# Nanobody substitutions against a DUF3846 domain-containing protein

The target is a bacterial DUF3846 domain-containing protein.

Target sequence: MKEEKIKVLALLPMELPKEIELDNTLEAMQKFVGGLIECITLSDTGSAVTLVCNDEGKLLGLPLNRPLWDGADVLAGPGFLAGCDNEGNLTSLPQSAMDFYKEKFRAFIIEI

Starting nanobody, numbered sequentially along the chain: QVQLQESGGGLVQAGGSLRLSCTTSGFTRSIPALSWFRQAPGEEREFVGEIRTPSGSTRYADSVKGRFTISRDNAKNTFYLQMNSLKTEDTAVYYCARLSFPIAFAEDPRYYHPWGQGTQVTVSS

Backbone model:
Amino acid sequence: MKEEKIKVLALLPMELPKEIELDNTLEAMQKFVGGLIECITLSDTGSAVTLVCNDEGKLLGLPLNRPLWDGADVLAGPGFLAGCDNEGNLTSLPQSAMDFYKEKFRAFIIEI
Amino acid sequence: QVQLQESGGGLVQAGGSLRLSCTTSGFTRSIPALSWFRQAPGEEREFVGEIRTPSGSTRYADSVKGRFTISRDNAKNTFYLQMNSLKTEDTAVYYCARLSFPIAFAEDPRYYHPWGQGTQVTVSS
Repeated sequence: MKEEKIKVLALLPMELPKEIELDNTLEAMQKFVGGLIECITLSDTGSAVTLVCNDEGKLLGLPLNRPLWDGADVLAGPGFLAGCDNEGNLTSLPQSAMDFYKEKFRAFIIEI
Repeated sequence: QVQLQESGGGLVQAGGSLRLSCTTSGFTRSIPALSWFRQAPGEEREFVGEIRTPSGSTRYADSVKGRFTISRDNAKNTFYLQMNSLKTEDTAVYYCARLSFPIAFAEDPRYYHPWGQGTQVTVSS
């Protein structure tokens, strides 16, 4: 069964990570990222964690957020981390992943 | 930028076969699912089928089940739609699209981005 609201880790440019609650709908997620969404799998924690971000963030010139994969890629604009179930639905981010990524993403890109 | 490009459309007689290709480029990340849709003139885009990755699981609309098969070739970054036993009702522009909003049984076009430009399939009697 799909959760109606999910607890996620919000990643905003120039801000520390923050736990928030979002409606588990396309509309809410598009509003959060400011456009069409893209979902990226992160595997640092042994279970699949989904980064939801603006699909066109780099093309739109959105502020740089955090490096990904030790700098091989970069998150541009607002994004958030959620869990994923075996049916392909987004779920609340497990607390262990929440705690891990709050530490991993404490540092953010500073644009001069 | 992520891009999808369909190819392989054309004119074919009823009962014939075609194979459509969807070549992906600019994907530096995994694709959770890729789907085929079709649109006949004056109609809305209709779900045809999907392939989930990495599992390779497929499912199809009832109207094409048993006649159409979706597959992938990771080495060529290409997905295929094999269409057999074609009927005049299969005439449409065929699109491939990446699932962007993870949800089970995602047949609504709103859950997909980006889309290819489409390839015309015309089935004559």

Every structure and outcome here is a computed prediction, and no binding has been measured.

## F101Y

Problem: The binder's Phe101, in CDR3, rests against target Thr25, Leu26, Met29 and Ile37. What does adding a hydroxyl do?

Solution: The modelled interaction gets much stronger, and this mutant becomes the reference for what follows. Tyr101 contacts target Leu90 and hydrogen-bonds to its backbone, probably giving the ring a polar anchor.

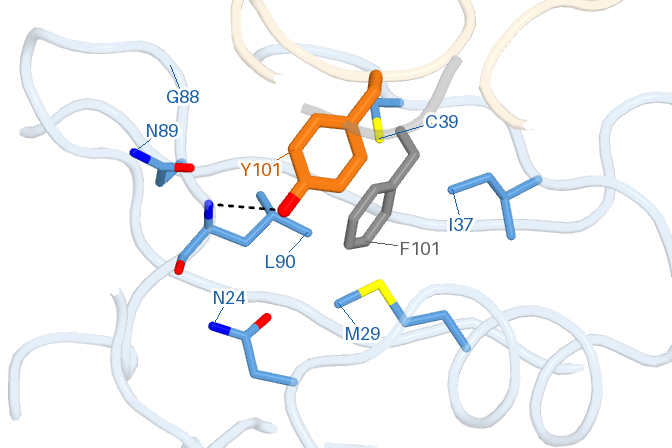
F101Y, with the old side chain gray, the new one orange, and target residues including Met29, Ile37 and Leu90 blue. Dashes in these pictures mark polar contacts in a single prediction; the discussion ignores those that don't recur across predictions.

## F105G

Problem: Binder Phe105, in CDR3, lies against target Lys2. What happens without its side chain?

Solution: Predicted affinity drops sharply, so the reference stands. Gly105 makes no lasting contact, and binder Tyr101 leaves target Leu90 for Lys2, Asn24 and Thr25. Glycine may loosen the loop.

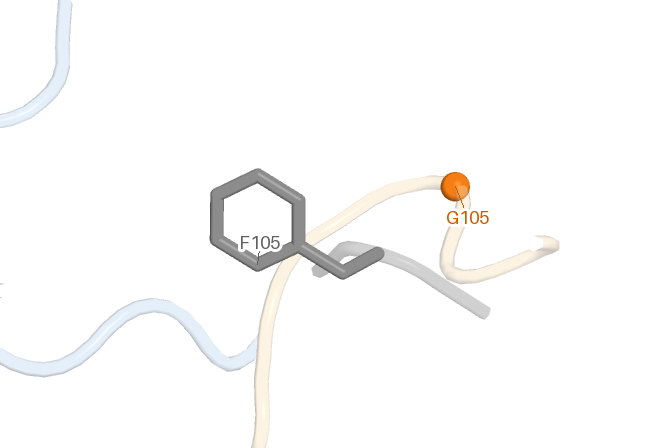
F105G, with the old binder overlaid on the new pose.

## P102E+Y111W

Problem: In CDR3, Pro102 touches target Cys39, Cys84, Gly88 and Leu90, while Tyr111 meets target Leu26. How do glutamate and tryptophan fare?

Solution: They are expected to reduce affinity greatly and are dropped. The binder cannot be placed reliably, so contacts offer no explanation, though burying a charge could be costly.

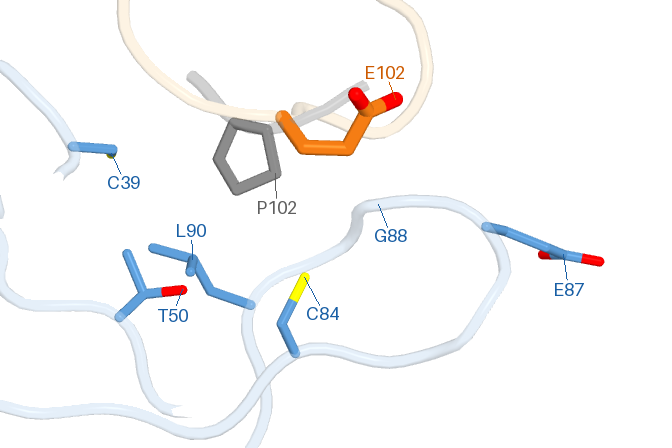
P102E overlaid on the earlier pose, near target Cys39, Cys84 and Leu90.

## S100I+R110E

Problem: CDR3's Ser100 grazes target Ile37, Glu38 and Cys39, and its Arg110 skims target Leu26. What follows from a hydrophobic side chain and a charge reversal?

Solution: The modelled interaction strengthens, giving a new reference. The pose shifts: Ile100 settles against target Ile37, and binder Tyr101 hydrogen-bonds to target Asn24 instead of Leu90. Glu110 remains peripheral. Hydrophobic packing plausibly helps, but neither substitution is tested alone.

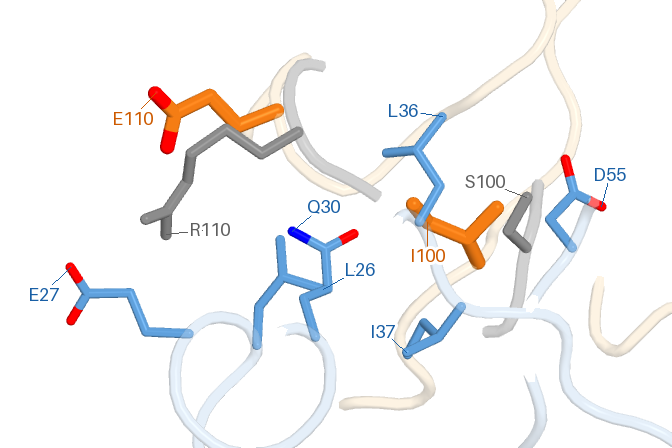
S100I+R110E beside target Leu26, Leu36 and Ile37.

## H113I

Problem: His113, in CDR3, leans on target Leu36. How does isoleucine compare?

Solution: Predicted binding is far weaker, so histidine stays. Ile113 still touches Leu36, but binder Arg98 loses its salt bridge to target Glu38. Histidine may help organize this polar neighborhood.

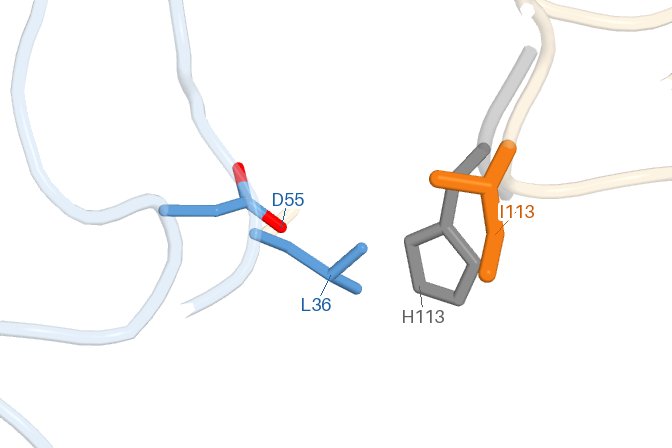
H113I with target Leu36 and Asp55.

## P32I+A33G

Problem: In CDR1, Pro32 only brushes target Cys39, and Ala33 has no consistent contact. What does replacing both do?

Solution: The pair is expected to enhance affinity and joins the reference. Ile32 presses against Cys39, while Gly33 stays clear. Binder Phe27 gains target Glu38, Ile40 and Trp69, as binder Arg29 leaves Glu38, Ile40 and the like-charged target Lys58. The benefit may come from this broader loop rearrangement.

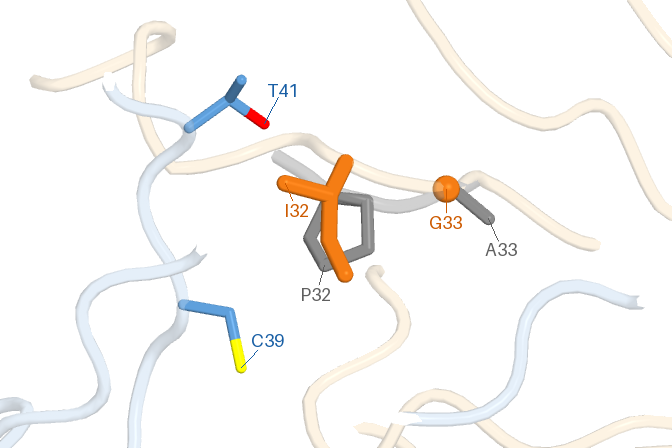
P32I+A33G near target Cys39 and Thr41.

## I100M

Problem: Binder Ile100 now sits against target Leu36 and Ile37. What changes with flexible methionine?

Solution: The modelled interaction gets weaker, and isoleucine is kept. Met100 touches the same residues, but CDR1 reverts: Phe27 loses its contacts and Arg29 regains its earlier ones. Isoleucine's branched shape may support the neighboring loop better.

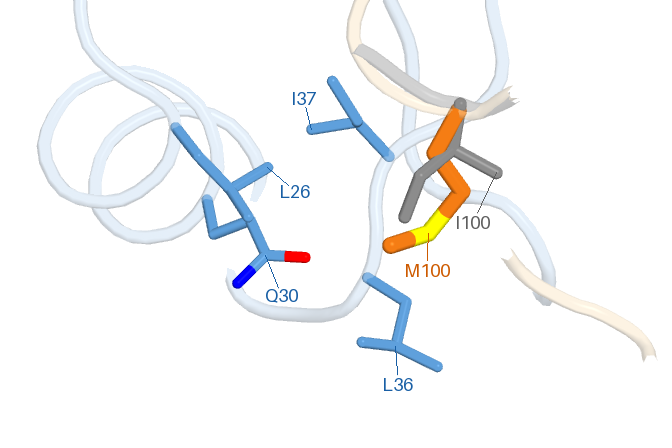
I100M beside target Leu36 and Ile37.

## E110R+H113G

Problem: Binder Glu110 and His113 touch target Leu26 and Leu36, respectively. What if arginine returns and histidine becomes glycine?

Solution: A large loss of predicted affinity leaves the reference unchanged. Arg110 forms a salt bridge with target Glu27, but Gly113 loses Leu36, and binder Arg52 stops packing against target Gly88. Given H113I, the missing histidine is the likelier cause.

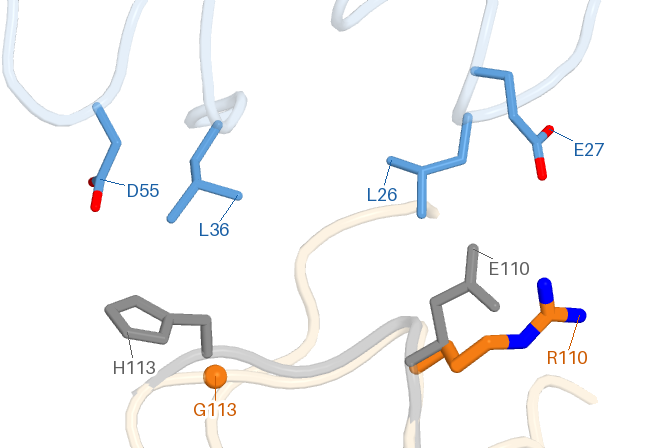
E110R+H113G with target Leu26, Glu27 and Leu36.

## I100L+Y101R

Problem: Binder Ile100 contacts target Leu36 and Ile37. Its neighbor Tyr101 hydrogen-bonds to target Lys2 and Asn24, nestling among Thr25, Leu26, Met29 and Leu90. How do leucine and arginine compare?

Solution: The modelled interaction becomes much weaker, and the pair is set aside. No dependable pose emerges, although a charge may suit that largely hydrophobic site poorly.

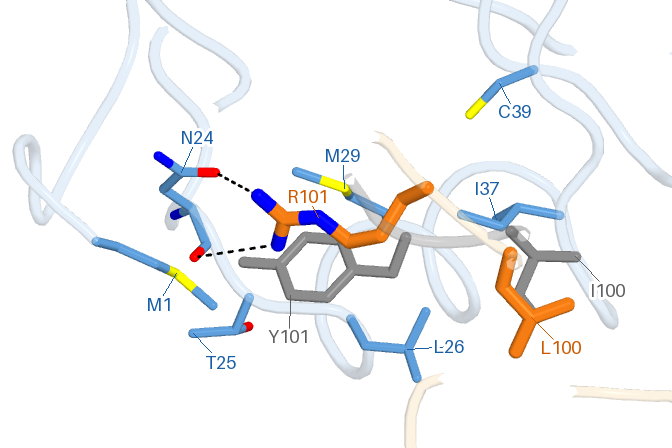
I100L+Y101R near target Asn24, Leu26, Met29 and Ile37.

## I32A+A104G

Problem: Binder Ile32 touches target Cys39, while CDR3's Ala104 touches target Glu87 and hydrogen-bonds through its backbone to Asn89. What does trimming both do?

Solution: It is expected to reduce affinity, so neither is kept. The hydrogen bond survives, but both packing contacts vanish and binder Phe27 disengages. Lost packing probably explains the decline.

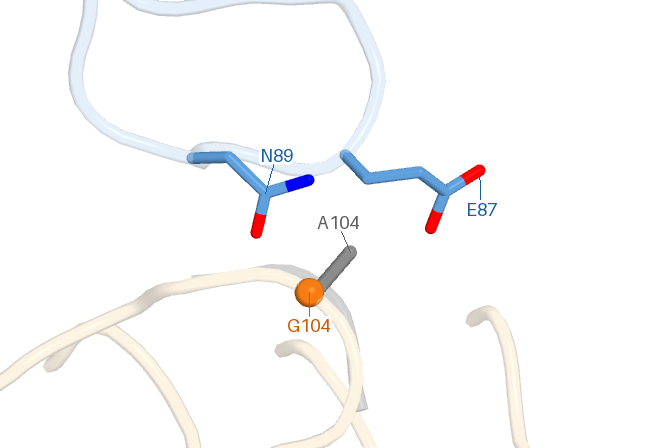
A104G beside target Glu87 and Asn89.

## I100L+Y101F

Problem: Binder Ile100 meets target Leu36 and Ile37, and binder Tyr101 bonds to target Lys2 and Asn24. What do two conservative substitutions change?

Solution: Predicted binding weakens greatly, and the reference holds. Leu100 makes only glancing contacts, Phe101 packs without the hydrogen bonds, and binder Phe27 lets go. Both shape and the missing hydroxyl may contribute.

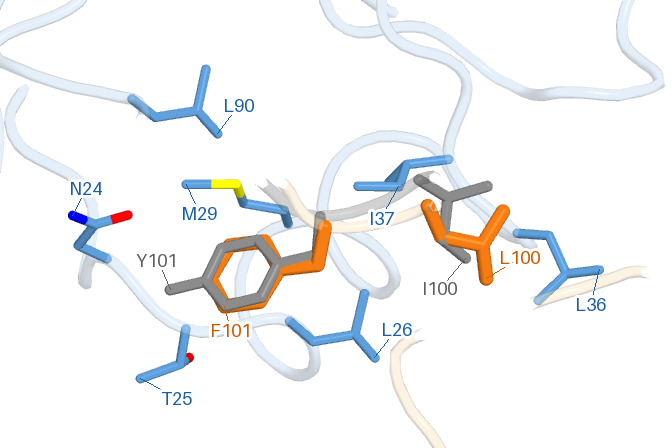
I100L+Y101F among target Asn24, Met29, Ile37 and Leu90.

## E110K

Problem: Binder Glu110 rests on target Leu26. Does reversing its charge matter?

Solution: The modelled interaction is essentially unchanged, and glutamate remains. Lys110 forms a salt bridge with target Glu27, perhaps too exposed to water to add much.

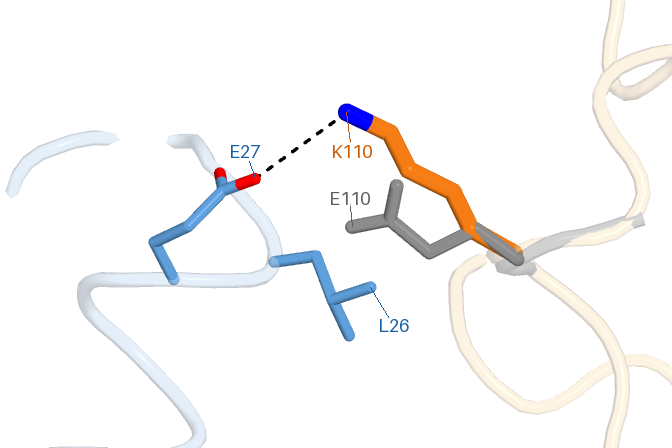
E110K with target Leu26 and Glu27.

## R52L

Problem: Arg52, in CDR2, lies against target Gly88 and hydrogen-bonds to its backbone. How does leucine do there?

Solution: Expected affinity falls, so arginine stays. Leu52 scarcely reaches target Glu87 and Gly88, and its side chain cannot hydrogen-bond, which likely explains the loss.

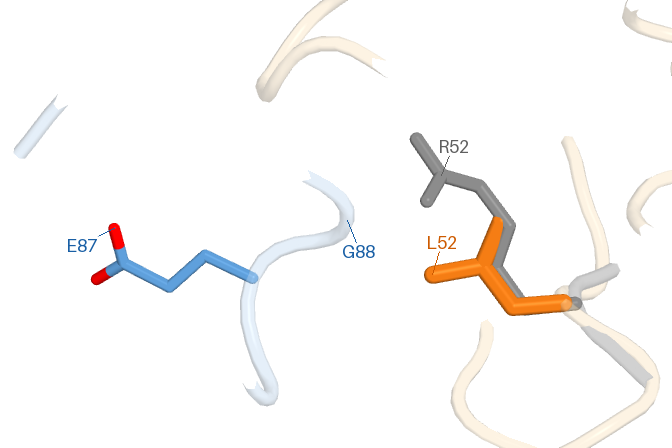
R52L near target Glu87 and Gly88.

## Y101H

Problem: Binder Tyr101 combines hydrophobic packing with hydrogen bonds to target Lys2 and Asn24. What about a smaller polar ring?

Solution: The modelled interaction is far weaker, and tyrosine is retained. The pose is too uncertain to interpret, but histidine may be too short to serve both roles.

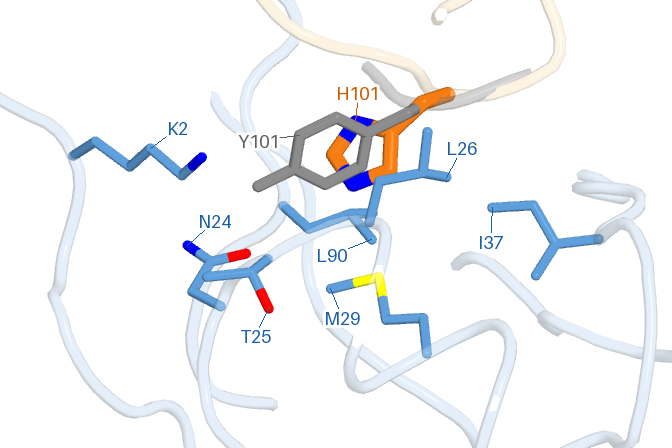
Y101H with target Lys2, Asn24, Met29 and Leu90.

## R52Y

Problem: Binder Arg52 bonds to the backbone of target Gly88. How does tyrosine, another hydrogen-bond donor, compare?

Solution: It is expected to reduce affinity sharply and is discarded. Tyr52 touches Gly88 without the bond, and binder Phe27 loses its contacts. The rigid ring probably cannot aim its donor as arginine does.

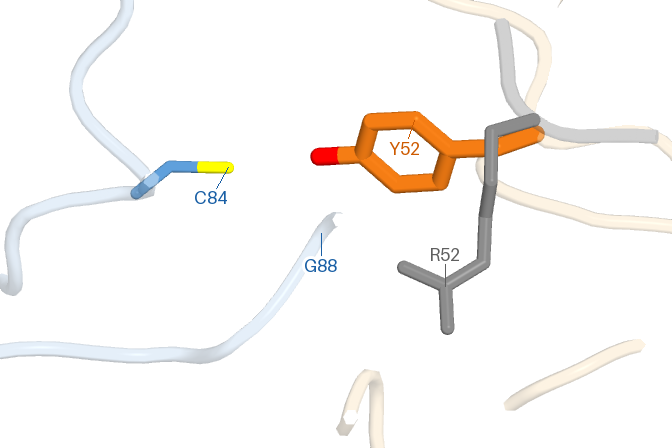
R52Y beside target Cys84 and Gly88.

## R29K+Y101D

Problem: CDR1's Arg29 leans on target Trp69, and binder Tyr101 occupies the site around target Met29 and Leu90. What do lysine and aspartate bring?

Solution: Predicted affinity plunges, so the reference is unchanged. There is no trustworthy pose to inspect, but short, charged aspartate seems a poor replacement for a packed ring.

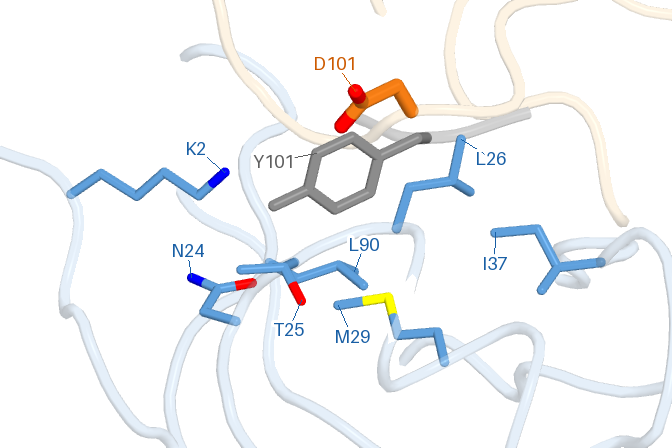
Y101D among target Lys2, Asn24, Met29 and Leu90.

## R52E+I100L

Problem: Binder Arg52 engages target Gly88, and binder Ile100 covers target Leu36 and Ile37. What happens with glutamate and leucine?

Solution: The modelled interaction gets much weaker, and both are dropped. Glu52 loses contact, Leu100 keeps only Ile37, and binder Phe27 disengages. Glutamate's inability to donate a hydrogen bond may compound the poorer packing.

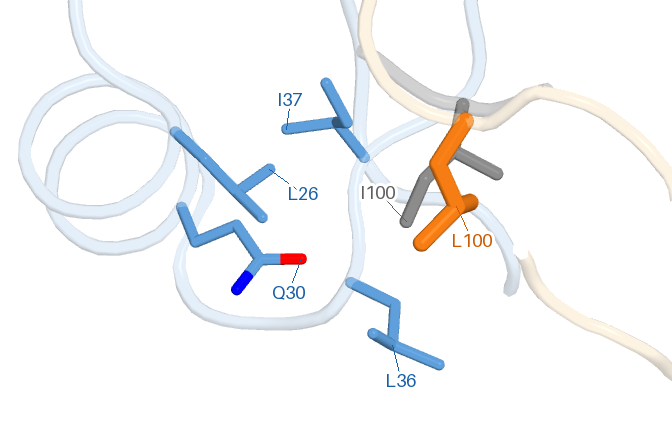
I100L near target Leu36 and Ile37.

## What this target wants

The best design overall carries P32I+A33G+S100I+F101Y+R110E and is predicted to bind far more strongly than the start.

Final sequence: QVQLQESGGGLVQAGGSLRLSCTTSGFTRSIIGLSWFRQAPGEEREFVGEIRTPSGSTRYADSVKGRFTISRDNAKNTFYLQMNSLKTEDTAVYYCARLIYPIAFAEDPEYYHPWGQGTQVTVSS

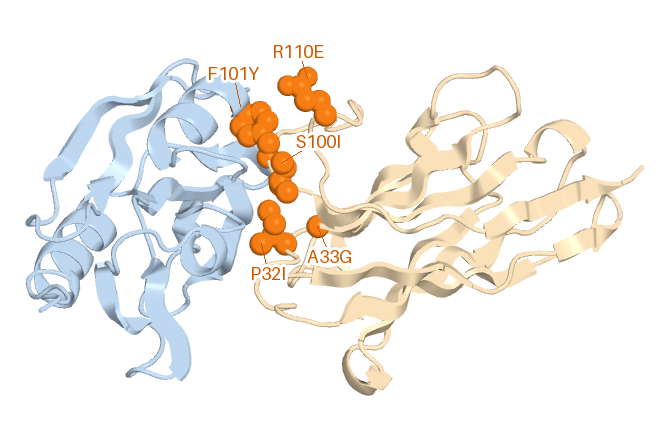
The final complex, with the target pale blue, the binder pale orange, and side chains that differ from the start as orange spheres.

The predictions favor an interface led by CDR3. Binder position 101 prefers tyrosine, which supplies both a packing ring and a hydroxyl. Position 100 favors isoleucine against target Leu36 and Ile37, and His113 and Phe105 are worth keeping. The modelled interface also includes salt bridges from binder Arg98 to target Glu38 and Asp55, and hydrogen bonds from the backbone of binder residues 102–104 to target Gly88, Asn89 and Leu90.

Elsewhere, the predictions favor binder Arg52 for reaching the target backbone, and Ile32 with Gly33 in a CDR1 that brings Phe27 onto the target. Position 110 accepts either glutamate or lysine. They argue against charges at 101 or 102, trimming contact residues to glycine, and assuming that similar hydrophobic side chains are interchangeable, although much of that evidence comes from paired substitutions.